Shaping a nanobody against a bacterial core-binding domain

We start with a nanobody, a single antibody domain, that has no clearly defined place on its target in the predicted complex. That target is a bacterial core-binding (CB) domain-containing protein.

Here is the target: MSALAPTLQAFFTDRLIRERHASPQTVAAYRDAWRLLLGFAAQRTGRPPSLLDIDDIDATLVSAFLHHLEHERHNSDRTCNARLAAIRSLFRYAALRHPEHAATIARVLAMPPKRFDKALVTFLTEPEVEAL

And here is the starting nanobody: QLQLVESGGGLVQAGGSLRLSCTASGFAFGMGWFRQGPGKEREFVASIDWTNDSTYYADSVKGRFTISRDNAKNTLYLQMNSLKSEDTAVYYCATTKNLSVRVLSESLVDYWGKGTRVTVSS

Folding the sequences together gives this model.
Amino acid sequence: MSALAPTLQAFFTDRLIRERHASPQTVAAYRDAWRLLLGFAAQRTGRPPSLLDIDDIDATLVSAFLHHLEHERHNSDRTCNARLAAIRSLFRYAALRHPEHAATIARVLAMPPKRFDKALVTFLTEPEVEAL
Amino acid sequence: QLQLVESGGGLVQAGGSLRLSCTASGFAFGMGWFRQGPGKEREFVASIDWTNDSTYYADSVKGRFTISRDNAKNTLYLQMNSLKSEDTAVYYCATTKNLSVRVLSESLVDYWGKGTRVTVSS
């Protein structure tokens, strides 16, 4: 049995709910992000979902998933960043538990979020304009 | 631990309808419904594939029962219409860690709910 399914279940029960006391809305958002990601990964790799492992969710796949969210599901940059945060949160949880996957985990954790900033919409405030 | 909480059972007259609900407390993969009638073994009723929402039904309930899922609420539903006396059973919500289970067999179930009783009277 791969480490992915047990790690994902433990992440929700132990990290999100018990340790962080995540709101029901946060838990639901993270669950939705991971459900979509696993469906995408299964389709992209041609592997049955039961055979997916942590190494299947590598930086290349995650990058393709974020592209898919933006261009095929029409997610905003904010939504894509929130879903990347859900992915990164699990991978931070997995890092100490699965040293055998350290290279994959490190590369995913290094992925930057998309730049989206409501301050860019308001960057025309007097101080920001003058600093240009 | 993942927990499954069923509700919606009760007494209903033949020809009537009920909707069962099952809320999962964590990340649930394949989900489905089973039932156990008086003096019978537990049997498969319906399942839903978590990856593409494809649905599967036992022949005895096809056309009368509809399984569905609300991902935001992490809740599985069973709409039961045109109920018959042979539908009288304890209905169980079930889930598995196996990501690719399309038809959820009892041997593949990892987590069971406590069950909710449905009684169909004449």

The structures, like all the gains and losses in binding, are computational estimates rather than measurements. Each step mutates the best nanobody so far, which I call the parent. Residues belong to the binder unless I assign them to the target, and numbering runs sequentially along each chain, without an antibody scheme.

The first step pairs Asn98→Tyr with Leu99→Thr in the third binding loop. The complex is predicted to hold less tightly than the parent's. One position gains an aromatic ring while its neighbour becomes smaller and more polar, but neither design docks reliably, so contacts cannot tell us why.

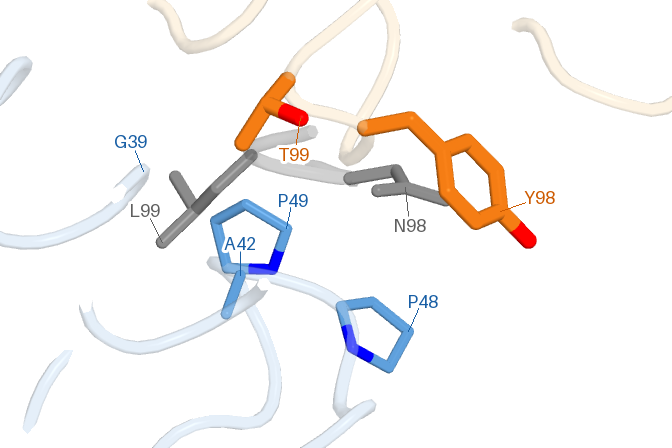
Asn98→Tyr and Leu99→Thr near target Gly39, Ala42, Pro48 and Pro49, with the parent laid onto the variant's pose, old side chains gray, new ones orange and target residues blue. Here and below, any dashes link polar atoms that lie close in one sampled model; the text counts only contacts that most of the models share.

In the second loop, Asn52→Phe appears to compromise binding in the model. A small amide becomes a large hydrophobic ring. The binder's position is uncertain both before and after, so the contacts offer no explanation.

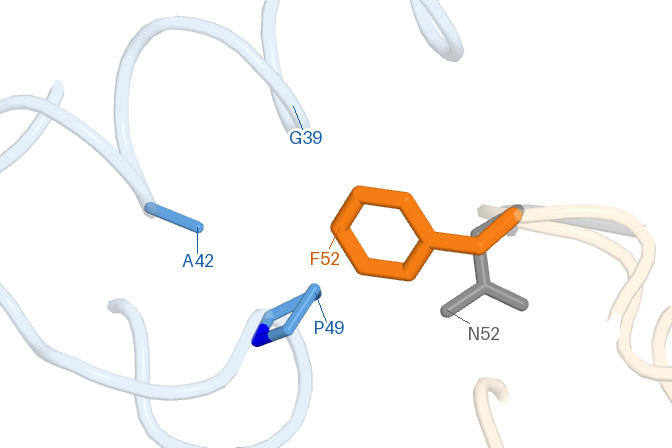
Asn52→Phe near target Gly39, Ala42 and Pro49, with the parent laid onto the variant's pose.

After Trp50→Tyr, the predicted affinity for the target is higher. With tryptophan there was no dependable pose; now there is one, and Tyr50 rests against Leu38 on a target helix. The smaller ring may fit more easily while still offering the leucine a hydrophobic face. We carry Tyr50 forward.

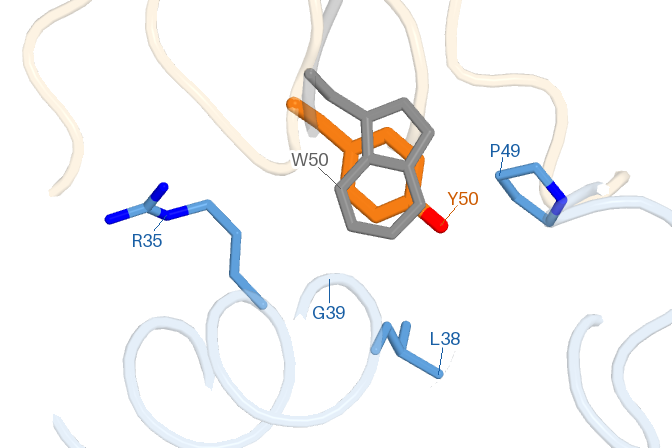
Trp50→Tyr beside target Arg35, Leu38, Gly39 and Pro49.

Under Ala28→Ser and Thr51→Val together, modelled binding is worse. In the parent, Ala28 has no consistent partner, while Thr51 lies against target Gly39. The variant no longer settles in one place. With two mutations at once, this step alone cannot assign the blame.

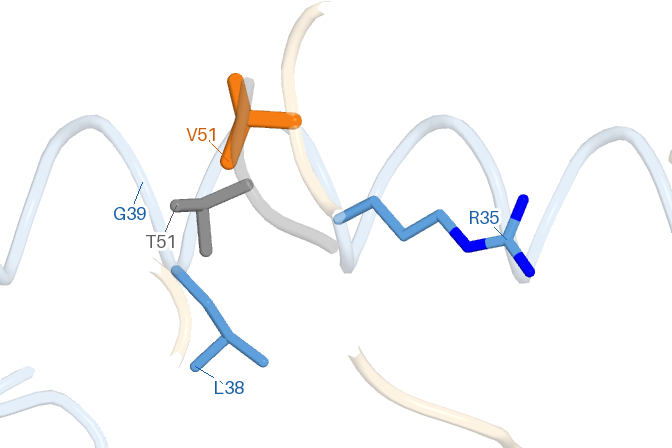
Thr51→Val with target Arg35, Leu38 and Gly39.

Carrying Ala28→Ser and Asn52→Phe, the binder is expected to bind far worse than the parent. Neither original residue touches the target steadily, yet the docking becomes uncertain when both change. The contacts do not account for so large a drop.

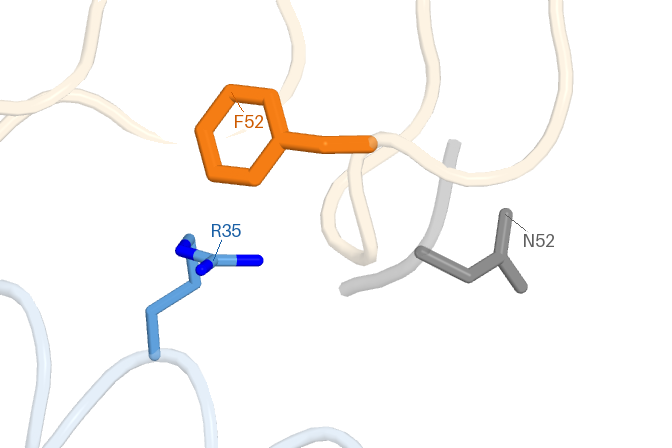
Asn52→Phe near target Arg35, with the variant placed on the parent's pose.

Next come Tyr50→His and Thr51→Gln, and the computed complex is much weaker than the parent's. The old pair covered target Leu38 and Gly39; the new pair has no reliable placement. Histidine is smaller and more polar than tyrosine, and glutamine is longer than threonine, so either might suit this close, nonpolar patch poorly.

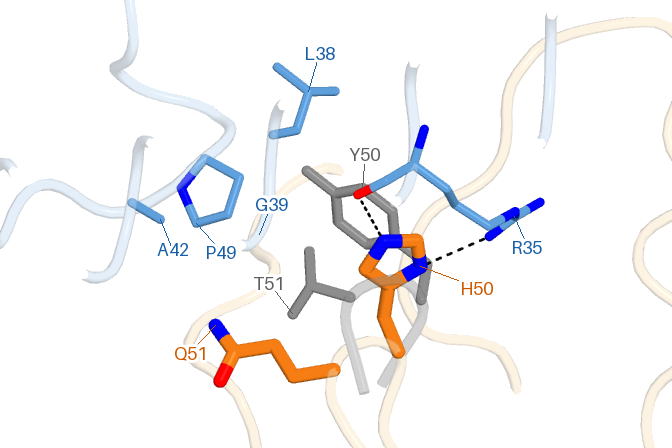
Tyr50→His and Thr51→Gln with target Arg35, Leu38, Gly39, Ala42 and Pro49.

Taken alone, Thr51→Val appears in the calculation to weaken binding. Threonine sat against target Gly39, and with valine the pose is unresolved. These side chains are almost the same shape, with a methyl replacing a hydroxyl. That suggests the hydroxyl matters, although it makes no identified hydrogen bond to the target.

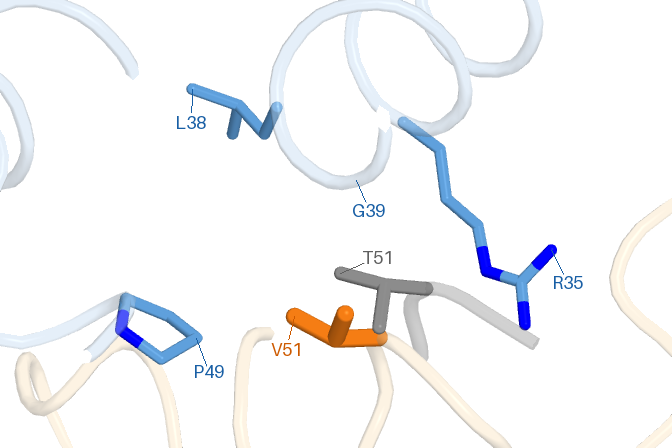
Thr51→Val beside target Arg35, Leu38, Gly39 and Pro49.

After Phe27→Leu and Leu99→Gln, the estimated affinity is far lower. Consider how much these two do in the parent. Phe27, in the first loop, nestles among target Phe12, Arg31, Trp34 and Leu38, with a backbone hydrogen bond to target Gln9. Leu99 meets target Leu4, Ala5, Pro49 and Leu52. The variant has no settled pose, plausibly because we have removed a broad ring from one largely hydrophobic patch and put an amide into another.

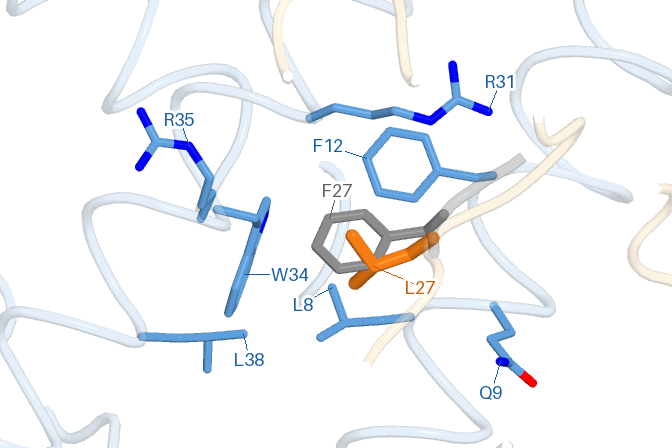
Phe27→Leu among target Leu8, Gln9, Phe12, Arg31, Trp34, Arg35 and Leu38.

With Thr51→Ser and Leu99→Gln, predicted binding is worse. The parent's contacts, from Thr51 to target Gly39 and from Leu99 to its hydrophobic patch, give way to an uncertain arrangement. Serine keeps the hydroxyl but loses a methyl, and glutamine is costly to bury without a hydrogen-bond partner. Either could contribute.

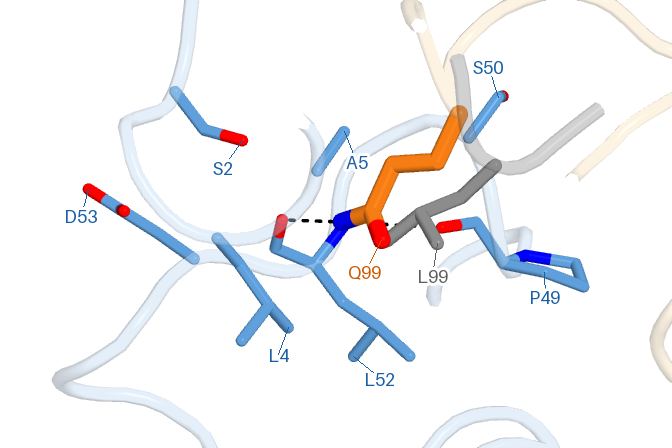
Leu99→Gln with target Ser2, Leu4, Ala5, Pro49, Ser50, Leu52 and Asp53.

Carrying Asn52→Phe, now on the Tyr50 background, the nanobody is predicted to bind worse than the parent. Asn52 has no regular target contact to lose, yet with phenylalanine the docking becomes unclear. The ring may be hard to accommodate in this parent's pose, but the contacts do not settle the question.

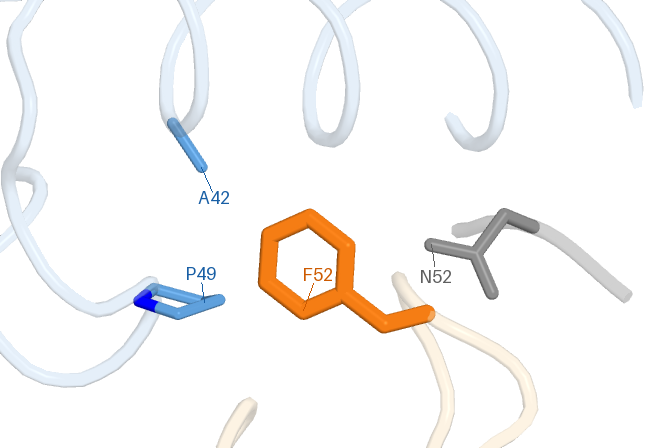
Asn52→Phe near target Ala42 and Pro49.

The complex with Ala28→Ser and Glu106→Pro is predicted to hold more tightly than the parent's. Where alanine had no regular contact, Ser28 forms a hydrogen bond to target Arg35. That arginine also gains packing from Phe27, and its contact with binder Asn71 changes from packing to a hydrogen bond. Position 106 has no lasting contact either way, though proline may stiffen the third loop. Ser28 was also in two losing pairs, so I cannot credit it alone. We keep both mutations.

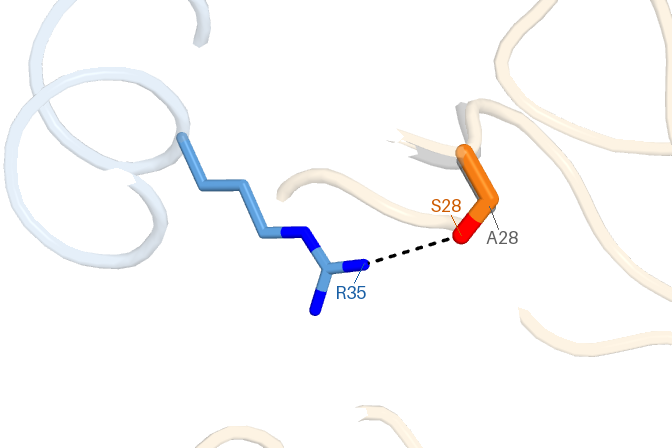
Ala28→Ser beside target Arg35.

In the model, Tyr50→Trp with Asn98→Leu appears to compromise binding severely. Tyr50 leans on target Leu38 in the parent, while Asn98 only grazes target Ala5. The variant finds no clear resting place. Since tryptophan has already fared worse than tyrosine here, its return is the likelier cause, though this step does not separate the two.

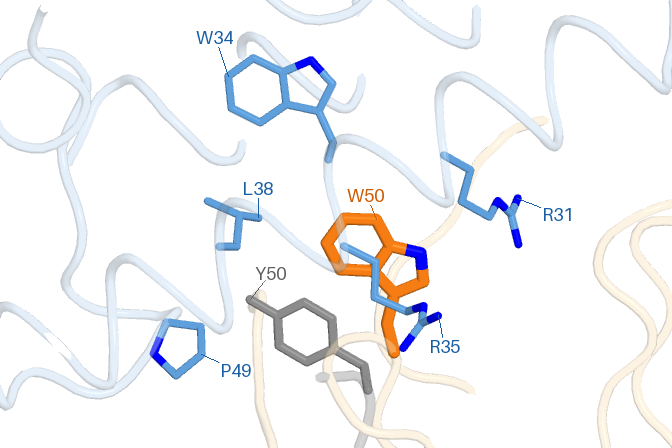
Tyr50→Trp with target Arg31, Trp34, Arg35, Leu38 and Pro49.

After Gly26→Glu and Tyr111→Lys, the computed affinity is much lower. Gly26 just brushes target Arg31, and Tyr111 just brushes target Gln9, yet the variant loses its defined pose. Such light contacts explain little. Perhaps the first loop needs glycine's flexibility next to Phe27, or the tyrosine helps support the third loop.

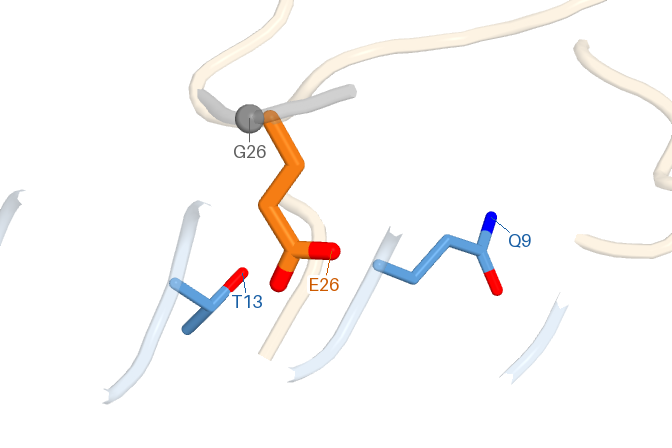
Gly26→Glu near target Gln9 and Thr13, with the variant laid onto the parent's pose.

Under Ser28→Leu and Leu99→Ile, modelled binding is far worse. In the parent, Ser28 hydrogen-bonds to target Arg35, and Leu99 fits among target Leu4, Ala5, Leu38 and Leu52. The variant cannot be placed with confidence. Leucine at 28 has no hydroxyl to offer the arginine, and isoleucine at 99, though still hydrophobic, branches closer to the backbone. Either change could disturb the fit.

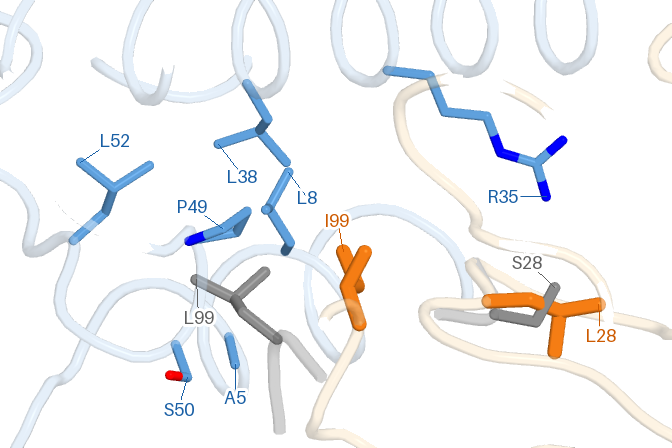
Ser28→Leu and Leu99→Ile with target Ala5, Leu8, Arg35, Leu38, Pro49, Ser50 and Leu52, with the variant placed on the parent's pose.

Carrying Thr51→Val, the binder is expected to bind worse than the current parent. This time we have a pose to inspect. Threonine sat snugly against target Gly39, whereas valine only skims target Leu38 and Gly39. Meanwhile target Arg35 loses both its packing with Phe27 and its hydrogen bond with Ser28. So threonine may help seat the binder in a way that also benefits the first loop.

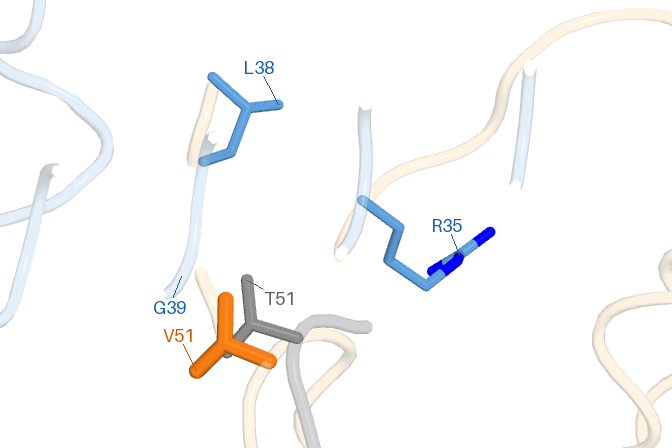
Thr51→Val beside target Arg35, Leu38 and Gly39.

With Asn52→Phe and Asn98→Leu, the complex is predicted to hold far more tightly than the parent's. Where Asn52 had no consistent partner, Phe52 lies against target Gly39 and Pro49, a surface that suits a flat ring because glycine leaves the helix backbone exposed. Position 98 trades a glancing contact with target Ala5 for one with target Ser50.

The whole pose also shifts. Phe27 leaves target Trp34 and Arg35, and Ser28 gives up its bond to that arginine. In exchange, Ser28 and Phe29 make backbone hydrogen bonds to target Arg31, and Tyr50 bonds to the backbone of that same residue. Both mutations have appeared in losing variants, so I infer that their value depends on context: Leu98, or the earlier Ser28 and Pro106, may allow a pose in which the ring fits. We carry both forward.

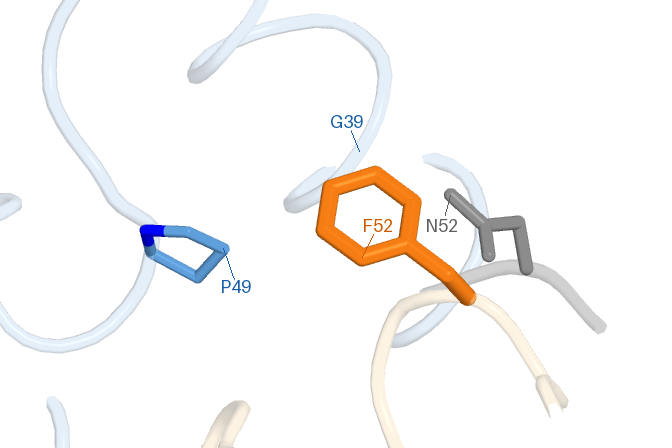
Asn52→Phe beside target Gly39 and Pro49.

Together, Phe27→Pro and Phe29→Met appear to weaken computed binding sharply. In the parent, Phe27 contacts target Phe12 and Arg31 and makes a backbone hydrogen bond to target Gln9. Phe29 covers target Leu8 and Gln9, while its backbone bonds to target Arg31. Without the two rings, the docking is uncertain. Lost packing is a plausible cause, and proline, which has no backbone amide hydrogen, could also disrupt the loop's hydrogen bonds.

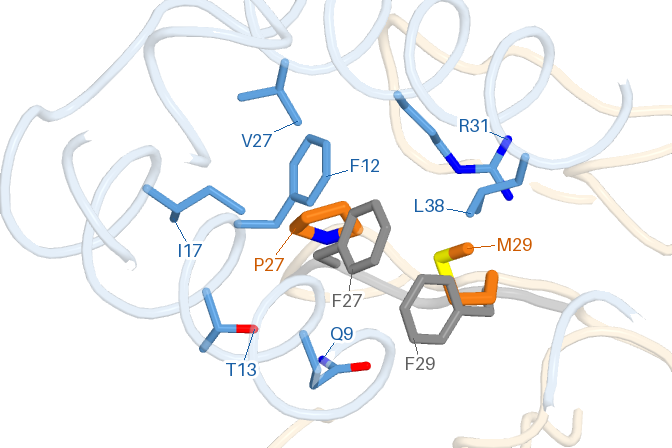
Phe27→Pro and Phe29→Met near target Gln9, Phe12, Thr13, Ile17, Val27, Arg31 and Leu38, with the variant laid onto the parent's pose.

After Phe29→Tyr, the predicted affinity is far lower. We add only a hydroxyl, yet the arrangement that held Phe29 against target Leu8 and Gln9, with its backbone bonded to target Arg31, is no longer dependable. The tip of the ring may have no room for an extra atom, or no partner for a polar one.

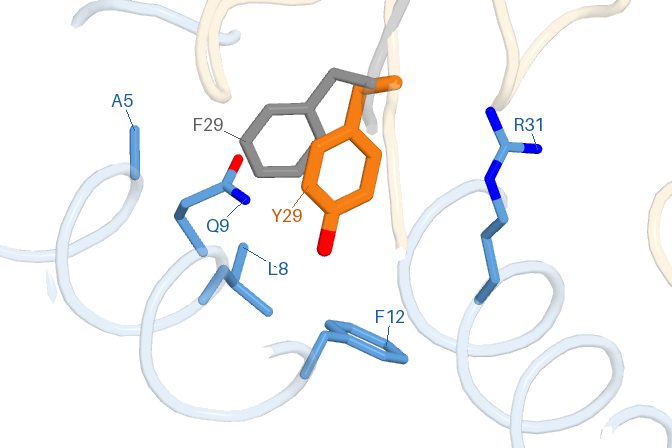
Phe29→Tyr near target Ala5, Leu8, Gln9, Phe12 and Arg31, with the variant placed on the parent's pose.

The best design overall therefore carries Ala28→Ser, Trp50→Tyr, Asn52→Phe, Asn98→Leu and Glu106→Pro. It is predicted to bind far better than the starting nanobody, with a confidently modelled interface.

Here is its sequence: QLQLVESGGGLVQAGGSLRLSCTASGFSFGMGWFRQGPGKEREFVASIDYTFDSTYYADSVKGRFTISRDNAKNTLYLQMNSLKSEDTAVYYCATTKLLSVRVLSPSLVDYWGKGTRVTVSS

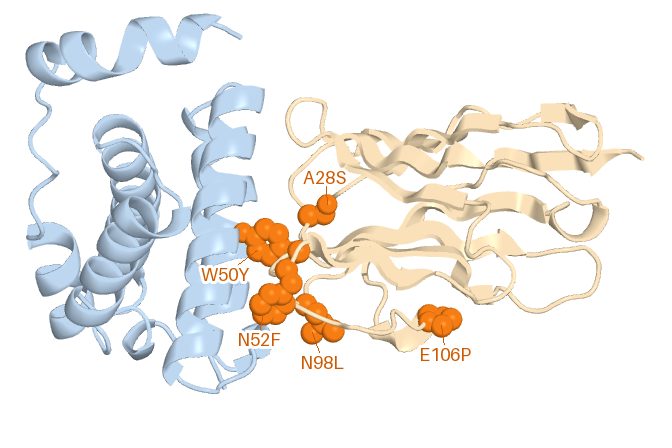
The whole final complex, with the target pale blue, the binder pale orange and the side chains that differ from the start as orange spheres.

So what does this target want from a binder? The predictions favor hydrophobic side chains fitted against its helices, with hydrogen bonds gathered around target Arg31. In the first loop, that means phenylalanine at 27, against target Phe12 and Arg31, and at 29, against target Leu8 and Gln9, with a small serine between them. In the second loop, they favor tyrosine at 50, which lies along target Arg31 and Arg35 and bonds to their backbones, and threonine at 51, against target Leu38 and Pro49. Phenylalanine at 52 covers target Gly39 and Pro49, but comes out ahead only in the company of Ser28, Leu98 and Pro106. In the third loop, they favor leucine at 99, which meets target Ala5, Leu38, Pro49 and Ser50.

The clearest things to avoid, each isolated by a single mutation, are tyrosine at 29, tryptophan at 50 and valine at 51. The paired mutations also caution, less directly, against removing the ring at 27, making 99 polar or changing its branching, and putting charges at 26 and 111. On this surface, even one hydroxyl can change the predicted outcome, and a side chain has to be judged together with the rest of the binder.